Notes on a minibinder for the SusF N-terminal domain-containing protein of Segatella

The chemical problem here is to fit a helical binder against a largely polar surface of strands and loops. The target, an outer membrane SusF N-terminal domain-containing protein from Segatella, mixes hydroxyl, amide and charged groups with scattered hydrophobic side chains, and burying its polar groups means replacing their hydrogen bonds to water. All structures and binding effects described here are computed, not measured.

Target sequence: MKKLSLYITLALAGLFMGACSDDYTDWTSPQSNAQEDAITFPDFKATAVKAFDLNNPGAQVKTFALNEAALPEGYKLANARIELTADGVANAKTTTVSTTLAGLADSATIQKVVSEAFGLRPIPRTLNAHVFVNAIKNGQAAYIDAGTVKVVATPKAPKIEIEYYLTGNINSWNNNDKTYAVKNSGADVYTDPVFNITLTAAQVAGQSKVEFKLTPKSKIGTNDWSECISAAKEDGKLATNNAGGNFSFDVVPGANSYKLSFNLLDQTWTCTALR

Starting binder, 94 residues: MALSPEEERRRVARKAVDAFLKLVDEMEEELPPTREHFNQMFRLEAIMQYAFPEYEDFFDYLEQKTIKGGGIDNVTAEFLKELREFLEDFRRKL

The two are predicted to dock like this:
């Protein structure tokens, strides 16, 4: 239930004055004038909130705080919005997002803004949030610029483990087999998300086509396929959480080896036959 | 003839709804809406919520469509069609 009893008291006082005298303004007519510039009150500014992580957010995340008491007497906040830009990006796109008066914004929208501007690496990223509010005093609306605050968010990234194992026809689909380790450089997996293995001609002998998935280290030996890295339908793309099909490549005459490369952040892969 | 307070509220409500329908017409001509049109929608909602708190279903509808839908990019032709139908029904009840 909205808190309508407070609004009723204030609205009747303001509305009665405007309605009874034909002196109500054209501010209810969207065609009479362009939107007036937002006004400012020096003591009424949005304040920054703590940095947050988008890995397991609720439906909404808090992006700013307001202090209604910092407005001149008689003002009551009605609604808010933010205009978001990526900090430090030349010609950054502006994204307009509605919020609650508590500064709560849709978390999926914030994730989209952050990831489109900065990518999915899970490190703190800064947005500038220009906060606008509408407030009511004596039944009249005021459009208020509450200033700009920094919003610091760490985007949700794909889960990447430190090691994977190739599980496929070359090891009889045995997800206990650790023979075919797929590793990055040894650096942090979000700094270097490229995992590689080279298979020799001997290792693929007996197959006309190699088919496989990548079993994450945490699932080796468990018979749990739910987090396997798999092939997406689009060539050169992969899917997490076993959402795709088998990776595959043809065994070709004259190849001495096959280099497989998987970028688990960009979700791409390649297979190169080497002589 | 002088209008009672309730008759005067209904007269103002009708004017507010007509202004809202005009705003819908303007937004239909320019999608996505301008930031100015988007704020005018919320300014009008704030005034109507003050004037007519008994119409909370209307304000809950707007909040659900705009805040939970992620803002200005969700003001689509389909949203505006739904909003117009709601406003016209609301006007008939006044």

At the start, binder helix 1 lies along the target from Tyr24 to Gln31. Helix 2 covers target Asn79, Arg81, Ile136 and Tyr143, and its Arg35 forms a salt bridge with target Glu83. Helix 3 and the following loop reach target Thr96, Ser98 and Thr99. Each round edits the incumbent, the best design so far.

1. Phe38Trp with Thr66Pro leaves predicted affinity about the same, and the starting design remains the incumbent. In helix 2, the larger indole keeps the contact with target Thr96 but loses Arg81. Proline in helix 3 gives up a marginal touch on target Ser98. Nearby, binder Ile67 leaves target Ser98 and Thr99 while the binder's Gly69 backbone gains a hydrogen bond to that serine, so gains and losses may cancel.

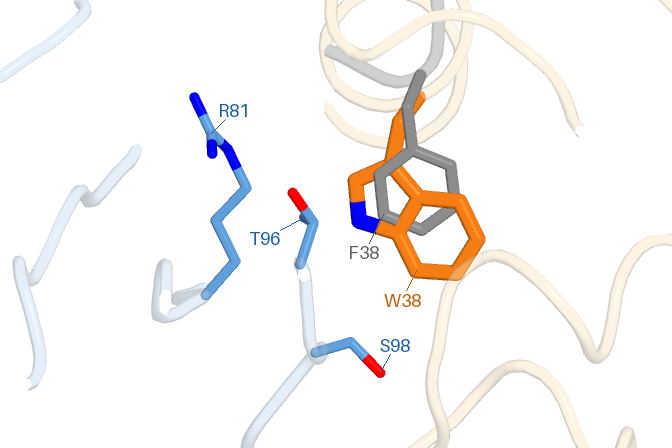
Phe38Trp beside target Arg81, Thr96 and Ser98, with the old side chain gray, the new one orange and target residues blue. In every panel, a dashed line is a polar contact in that particular model; the text follows the consensus of the predictions, so the two can differ.

2. With Gln40Asp and Tyr50Leu, computed binding goes down sharply, and both are dropped. In the incumbent, these helix 2 residues rest on the target, the glutamine on Pro30 and the tyrosine on Lys76 and Ile136. The variant cannot be placed reliably. A charge beside proline or the loss of a broad ring could be responsible.

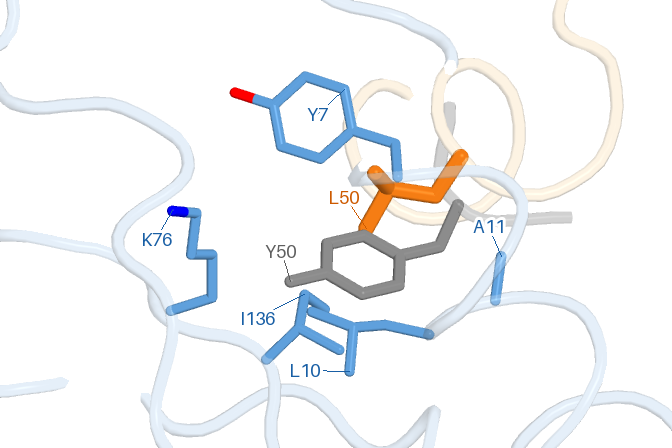
Tyr50Leu, overlaid on the incumbent's pose, near target Lys76 and Ile136.

3. Leu44Ile and Ala46Leu are expected to hurt badly and are not kept. In binder helix 2, Leu44 has no consistent partner, while Ala46 just grazes target Ala78, Asn79 and Ile136. No dependable pose emerges for the variant. Leucine may be too large where the helix approaches the target, although a beta-branched isoleucine could also unsettle the helix.

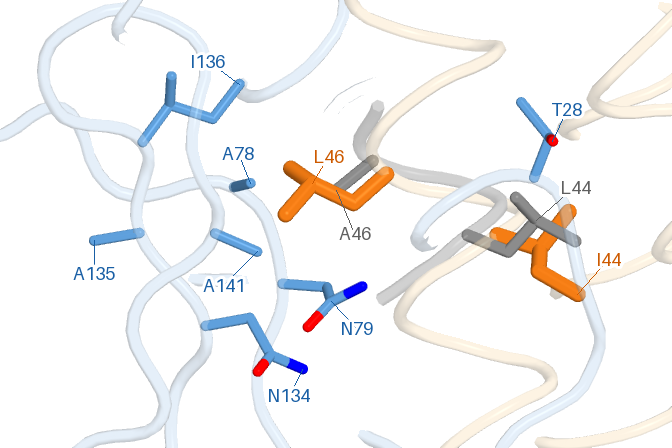
Ala46Leu and Leu44Ile with target Ala78, Asn79, Asn134 and Ile136.

4. The pair Ile47Arg and Tyr50Gln is far inferior by the score, so the incumbent stands. Binder Ile47 lies against target Trp27 and Ala141, one helical turn from the tyrosine that covers target Ile136. The variant has no trustworthy placement, plausibly because flexible polar side chains make poor partners for these nonpolar surfaces.

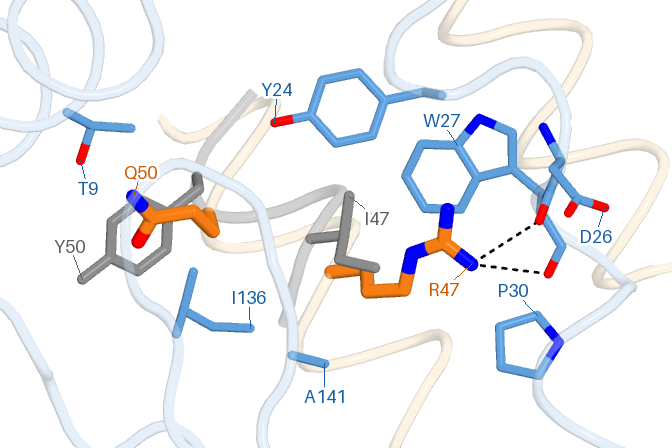
Ile47Arg and Tyr50Gln with target Trp27, Ile136 and Ala141.

5. On making Leu23Tyr and Gly71Gln, the modelled interface deteriorates, and the edits are discarded. The helix 1 tyrosine meets target Pro30, as leucine does. In the binder loop, glutamine reaches target Thr95, whereas glycine skims Thr96 to Ser98. The binder shifts, its Phe38 leaving target Arg81 and its Gln40 leaving target Pro30. Despite new contacts with target Ile8 and Gly139, the added bulk may spoil the fit.

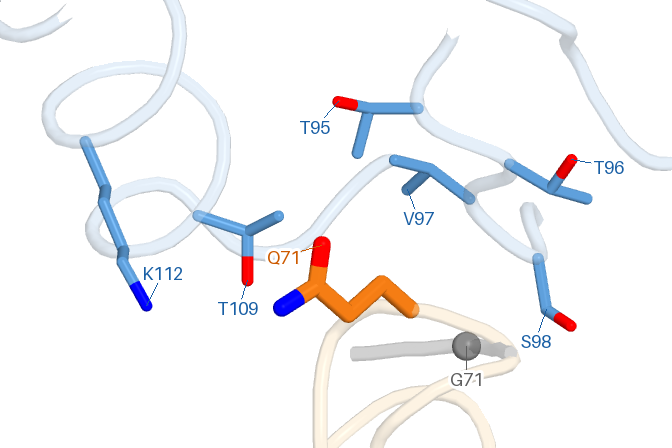
Gly71Gln beside target Thr95, Thr96, Val97 and Ser98.

6. Glu45Lys plus Lys68Arg makes little difference to computed binding, and neither is adopted. The charge reversal in helix 2 removes a faint contact with target Asn79, and arginine in helix 3 only brushes target Asp106, like the lysine it replaces. The pose moves, losing packing on target Pro30 and Thr99 and gaining some on Gly139. Both edited positions appear peripheral.

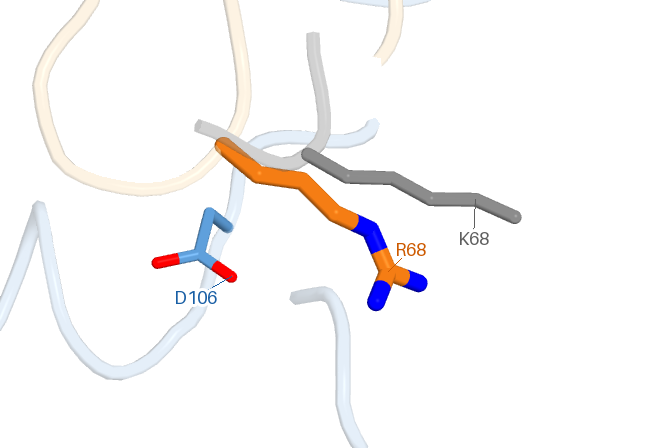
Lys68Arg near target Asp106.

7. With Asn39Val and Ile72Gln, predicted affinity increases, giving a new incumbent. Valine in helix 2 keeps the contact with target Tyr143 and offers its ring a nonpolar partner. Binder loop residue 72 trades packing on target Thr96 for a hydrogen bond between their backbones. As the pose adjusts, binder Phe42 gains target Ala80, while binder Phe38 loses target Arg81. Either the hydrophobic match or the backbone pairing could explain the gain.

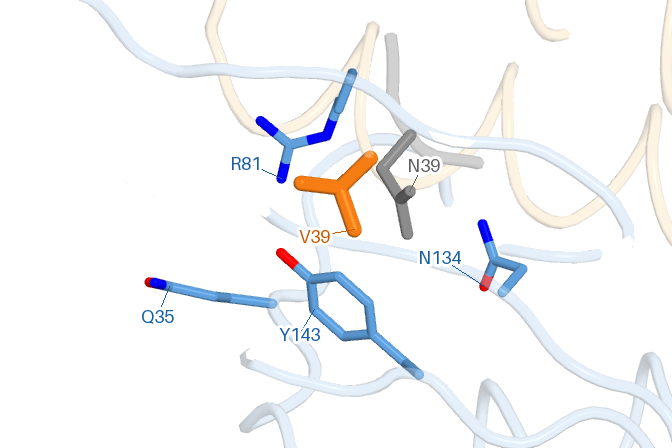
Asn39Val among target Gln35, Arg81, Asn134 and Tyr143.

8. Phe38Gly and Val39Thr come out about level by the score and are not carried forward. Removing the ring costs helix 2 its contact with target Thr96. Threonine, however, stays on target Tyr143, reaches Gln35 and hydrogen bonds to Arg81. Binder Phe42 also shifts from target Ser98 toward Phe132, Val133 and Asn134. The lost ring is either dispensable or compensated by these contacts.

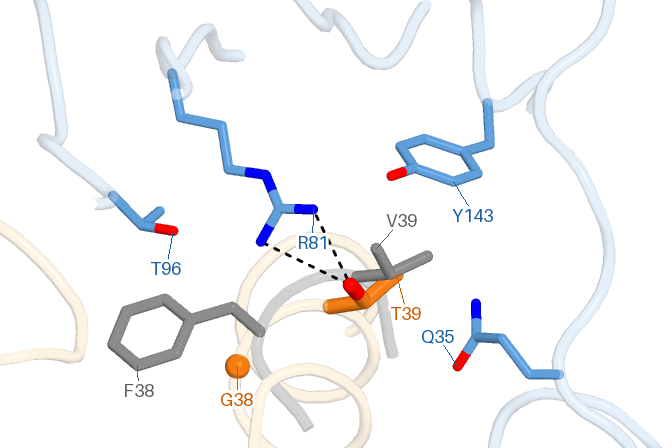
Val39Thr and Phe38Gly with target Gln35, Arg81, Thr96 and Tyr143.

9. After Arg43Phe and Ala51Lys, predicted affinity is essentially unchanged, and the incumbent stays. Binder Arg43 forms a salt bridge with target Glu36 and a hydrogen bond to the backbone of target Ala141. Phenylalanine surrenders both but lies against target Thr9 and Ala141, perhaps an even exchange of polar bonds for packing. The new lysine, further along helix 2, scarcely reaches target Leu15 and Phe16.

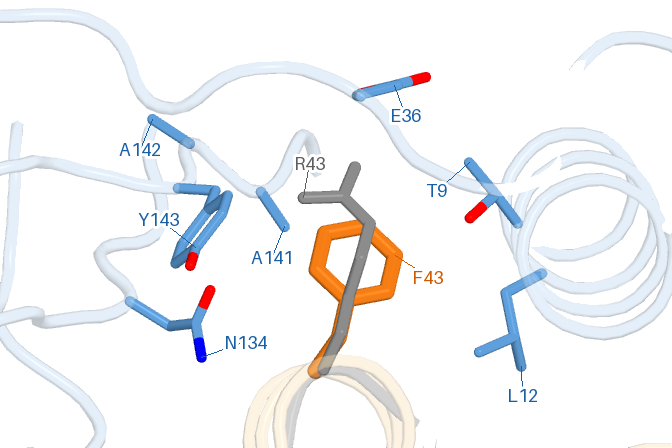
Arg43Phe with target Thr9, Glu36, Ala141 and Tyr143.

10. Arg35Gln together with Arg43Ile sends computed binding steeply down, and the pair is rejected. These edits remove the helix 2 charges that pair with target Glu83 and Glu36, respectively, and no credible pose remains. Since round 9 tolerates losing binder Arg43, suspicion falls on the missing Arg35 salt bridge or on isoleucine's branched shape.

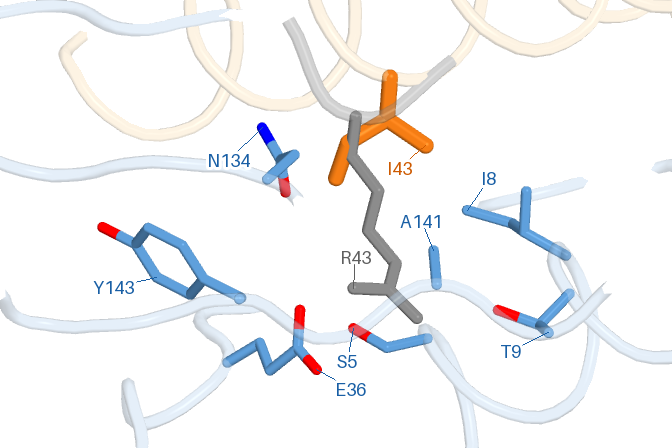
Arg43Ile, overlaid on the incumbent's pose, near target Glu36, Asn134, Ala141 and Tyr143.

11. With Tyr50His and Thr66Asn, the modelled interface improves, and both join the incumbent. Histidine keeps a smaller aromatic ring on target Ile136, though it loses Gly139 in this model. Asparagine, like threonine, only grazes target Ser98. The binder loop gains hydrogen bonds from Gln72 to the target Thr96 backbone and from Asn74 to target Lys112, while helix 1 loses some packing. The benefit may be indirect, through better seating of the loop.

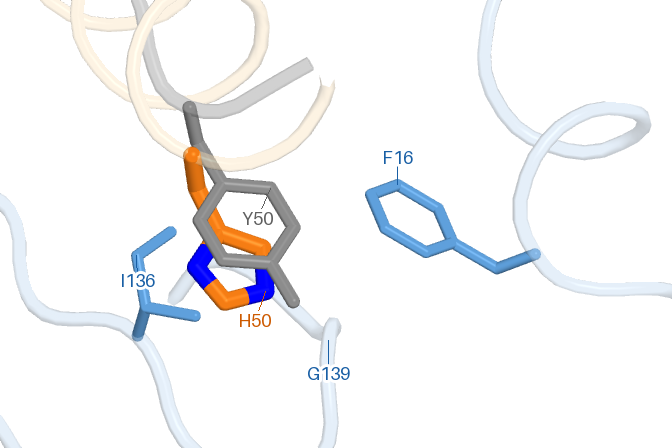
Tyr50His beside target Phe16, Ile136 and Gly139.

12. Lys65Met with Ile67Val is superior by the score and becomes the incumbent. Neither residue at binder position 65 holds a target contact. Isoleucine lies on target Ser98, Thr99 and Thr100, whereas valine nestles among Gln60, Thr99, Ala105 and Asp106. Binder Glu63 now meets target Thr100 and hydrogen bonds to the Leu101 backbone, and binder Gln64 bonds to target Gln60, although the Asn74 bond to target Lys112 goes. The shorter side chain may let helix 3 settle closer, but methionine's share is unknown.

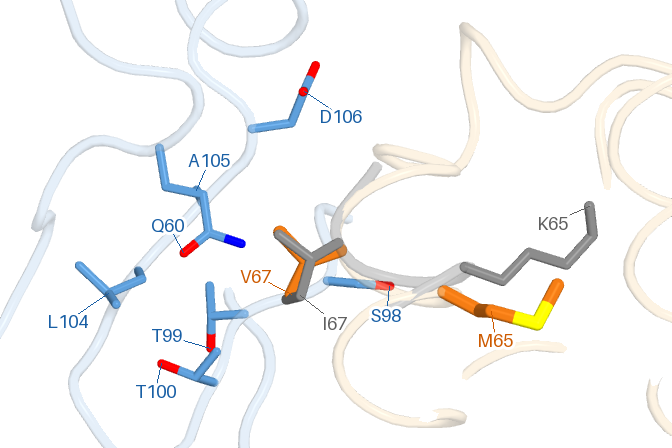
Ile67Val and Lys65Met with target Gln60, Thr99, Ala105 and Asp106.

13. Glu26Lys and Arg43Phe decrease predicted affinity and are set aside. The helix 1 lysine adds only a glancing contact with target Pro30. Binder Arg43 by now just brushes target Asn134, while phenylalanine covers Asn134, Ala141 and Tyr143. Yet the binder shifts, breaking hydrogen bonds from its Glu63 and Gln72 to the target backbone and from its Asp73 to target Thr95. These losses may outweigh the new packing and bonds, and the contrast with round 9 suggests that context matters.

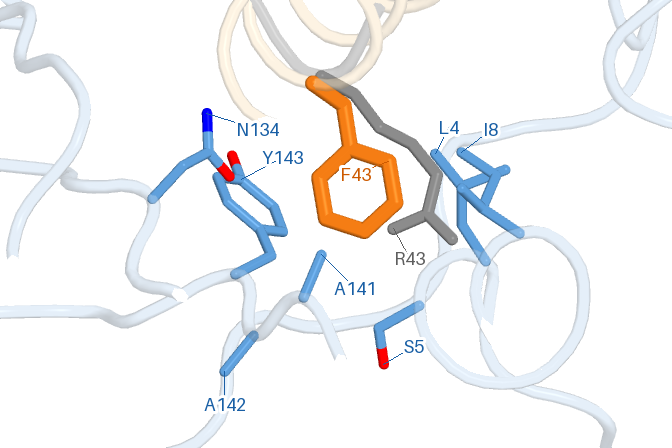
Arg43Phe with target Asn134, Ala141 and Tyr143.

14. Under Lys15Leu and Gly71Phe, the modelled interface deteriorates severely, so neither is retained. In the incumbent, Lys15 of helix 1 rests on target Tyr24, and the loop glycine sits close to target Thr96 to Ser98. The variant docks differently altogether, with leucine near target Lys76 and Ile136 and phenylalanine on target Trp27. Taken with round 5, this suggests little room for a side chain at binder position 71.

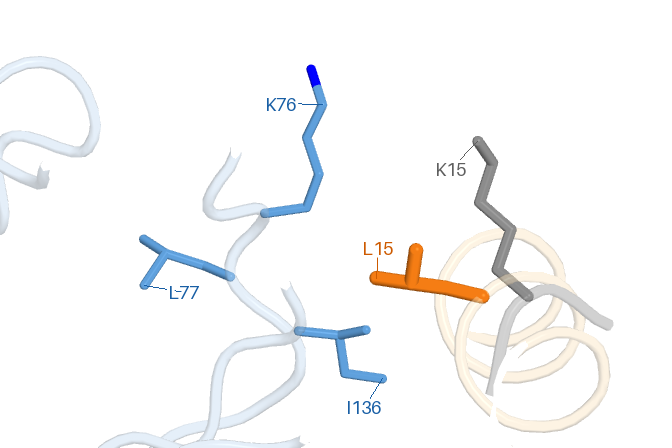
Lys15Leu near target Lys76, Leu77 and Ile136, with the incumbent overlaid on the variant's pose.

15. Glu45Gln and Gln72Tyr are expected to hurt, and the incumbent holds. Binder position 45 remains in faint contact with target Asn79. Tyrosine, though, hardly meets target Thr96, where glutamine both packs and hydrogen bonds. In the shifted pose, binder Asp73 loses its bonds to target Thr95 and Lys112, and binder Glu63 its bond to target Leu101. The bulky ring probably disturbs the loop's pairing with the strand.

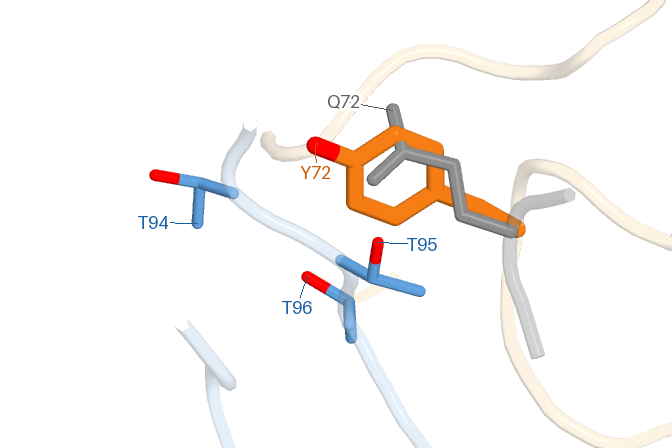
Gln72Tyr beside target Thr94, Thr95 and Thr96.

16. With Val67Thr and Gly70Phe, computed binding goes down, and both are left behind. Threonine makes a backbone hydrogen bond to target Gln60 but lacks valine's packing. The loop phenylalanine preserves glycine's backbone pairing with target Ser98, yet the pose moves, and binder Glu63 and Gln64 lose their hydrogen bonds to target Leu101 and Gln60. Either a hydroxyl in place of a methyl or extra loop bulk could displace helix 3.

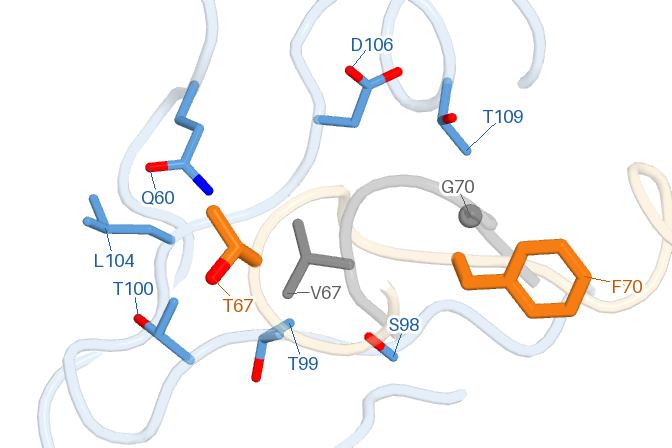
Val67Thr and Gly70Phe with target Gln60, Ser98, Thr99 and Asp106.

The best design overall comes from round 12 and carries Asn39Val, Tyr50His, Lys65Met, Thr66Asn, Ile67Val and Ile72Gln. It is far superior to the start by the score, and its interface is predicted with confidence.

Final binder: MALSPEEERRRVARKAVDAFLKLVDEMEEELPPTREHFVQMFRLEAIMQHAFPEYEDFFDYLEQMNVKGGGQDNVTAEFLKELREFLEDFRRKL

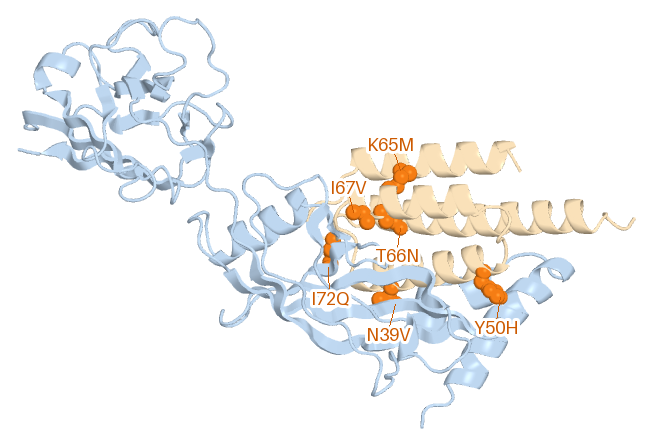
The whole final complex, with the target pale blue, the binder pale orange and side chains that differ from the start as orange spheres.

The predictions favor a binder whose loop pairs with the target strand, backbone to backbone, through Gly70 on target Ser98 and Gln72 on target Thr96. Polar neighbors extend this grip, with binder Asp73 engaging target Lys93, Thr95 and Lys112, and binder Asn74 bonding to target Thr109. On helix 3, they favor a compact nonpolar residue at 67, with hydrogen bonding side chains at 63 and 64 for target Leu101 and Gln60.

On helix 2, the favored arrangement sets a positive charge at 35 against target Glu83, a small branched residue at 39 against Tyr143, phenylalanine at 42 across Asn79 to Arg81, alanine at 46 against Asn134, and an aromatic ring at 50 against Ile136. Helix 1 adds packing from Val12 and Lys15 onto target Tyr24. Binder positions 38, 45 and 68 appear more forgiving.

Because the edits come in pairs, these preferences are inferences. With that caveat, the predictions argue against bulk at binder positions 46 and 71, aromatic rings at 70 and 72, a polar residue at 67, removal of the charge at 35 or the ring at 50, and local packing gained at the expense of hydrogen bonds to the target backbone.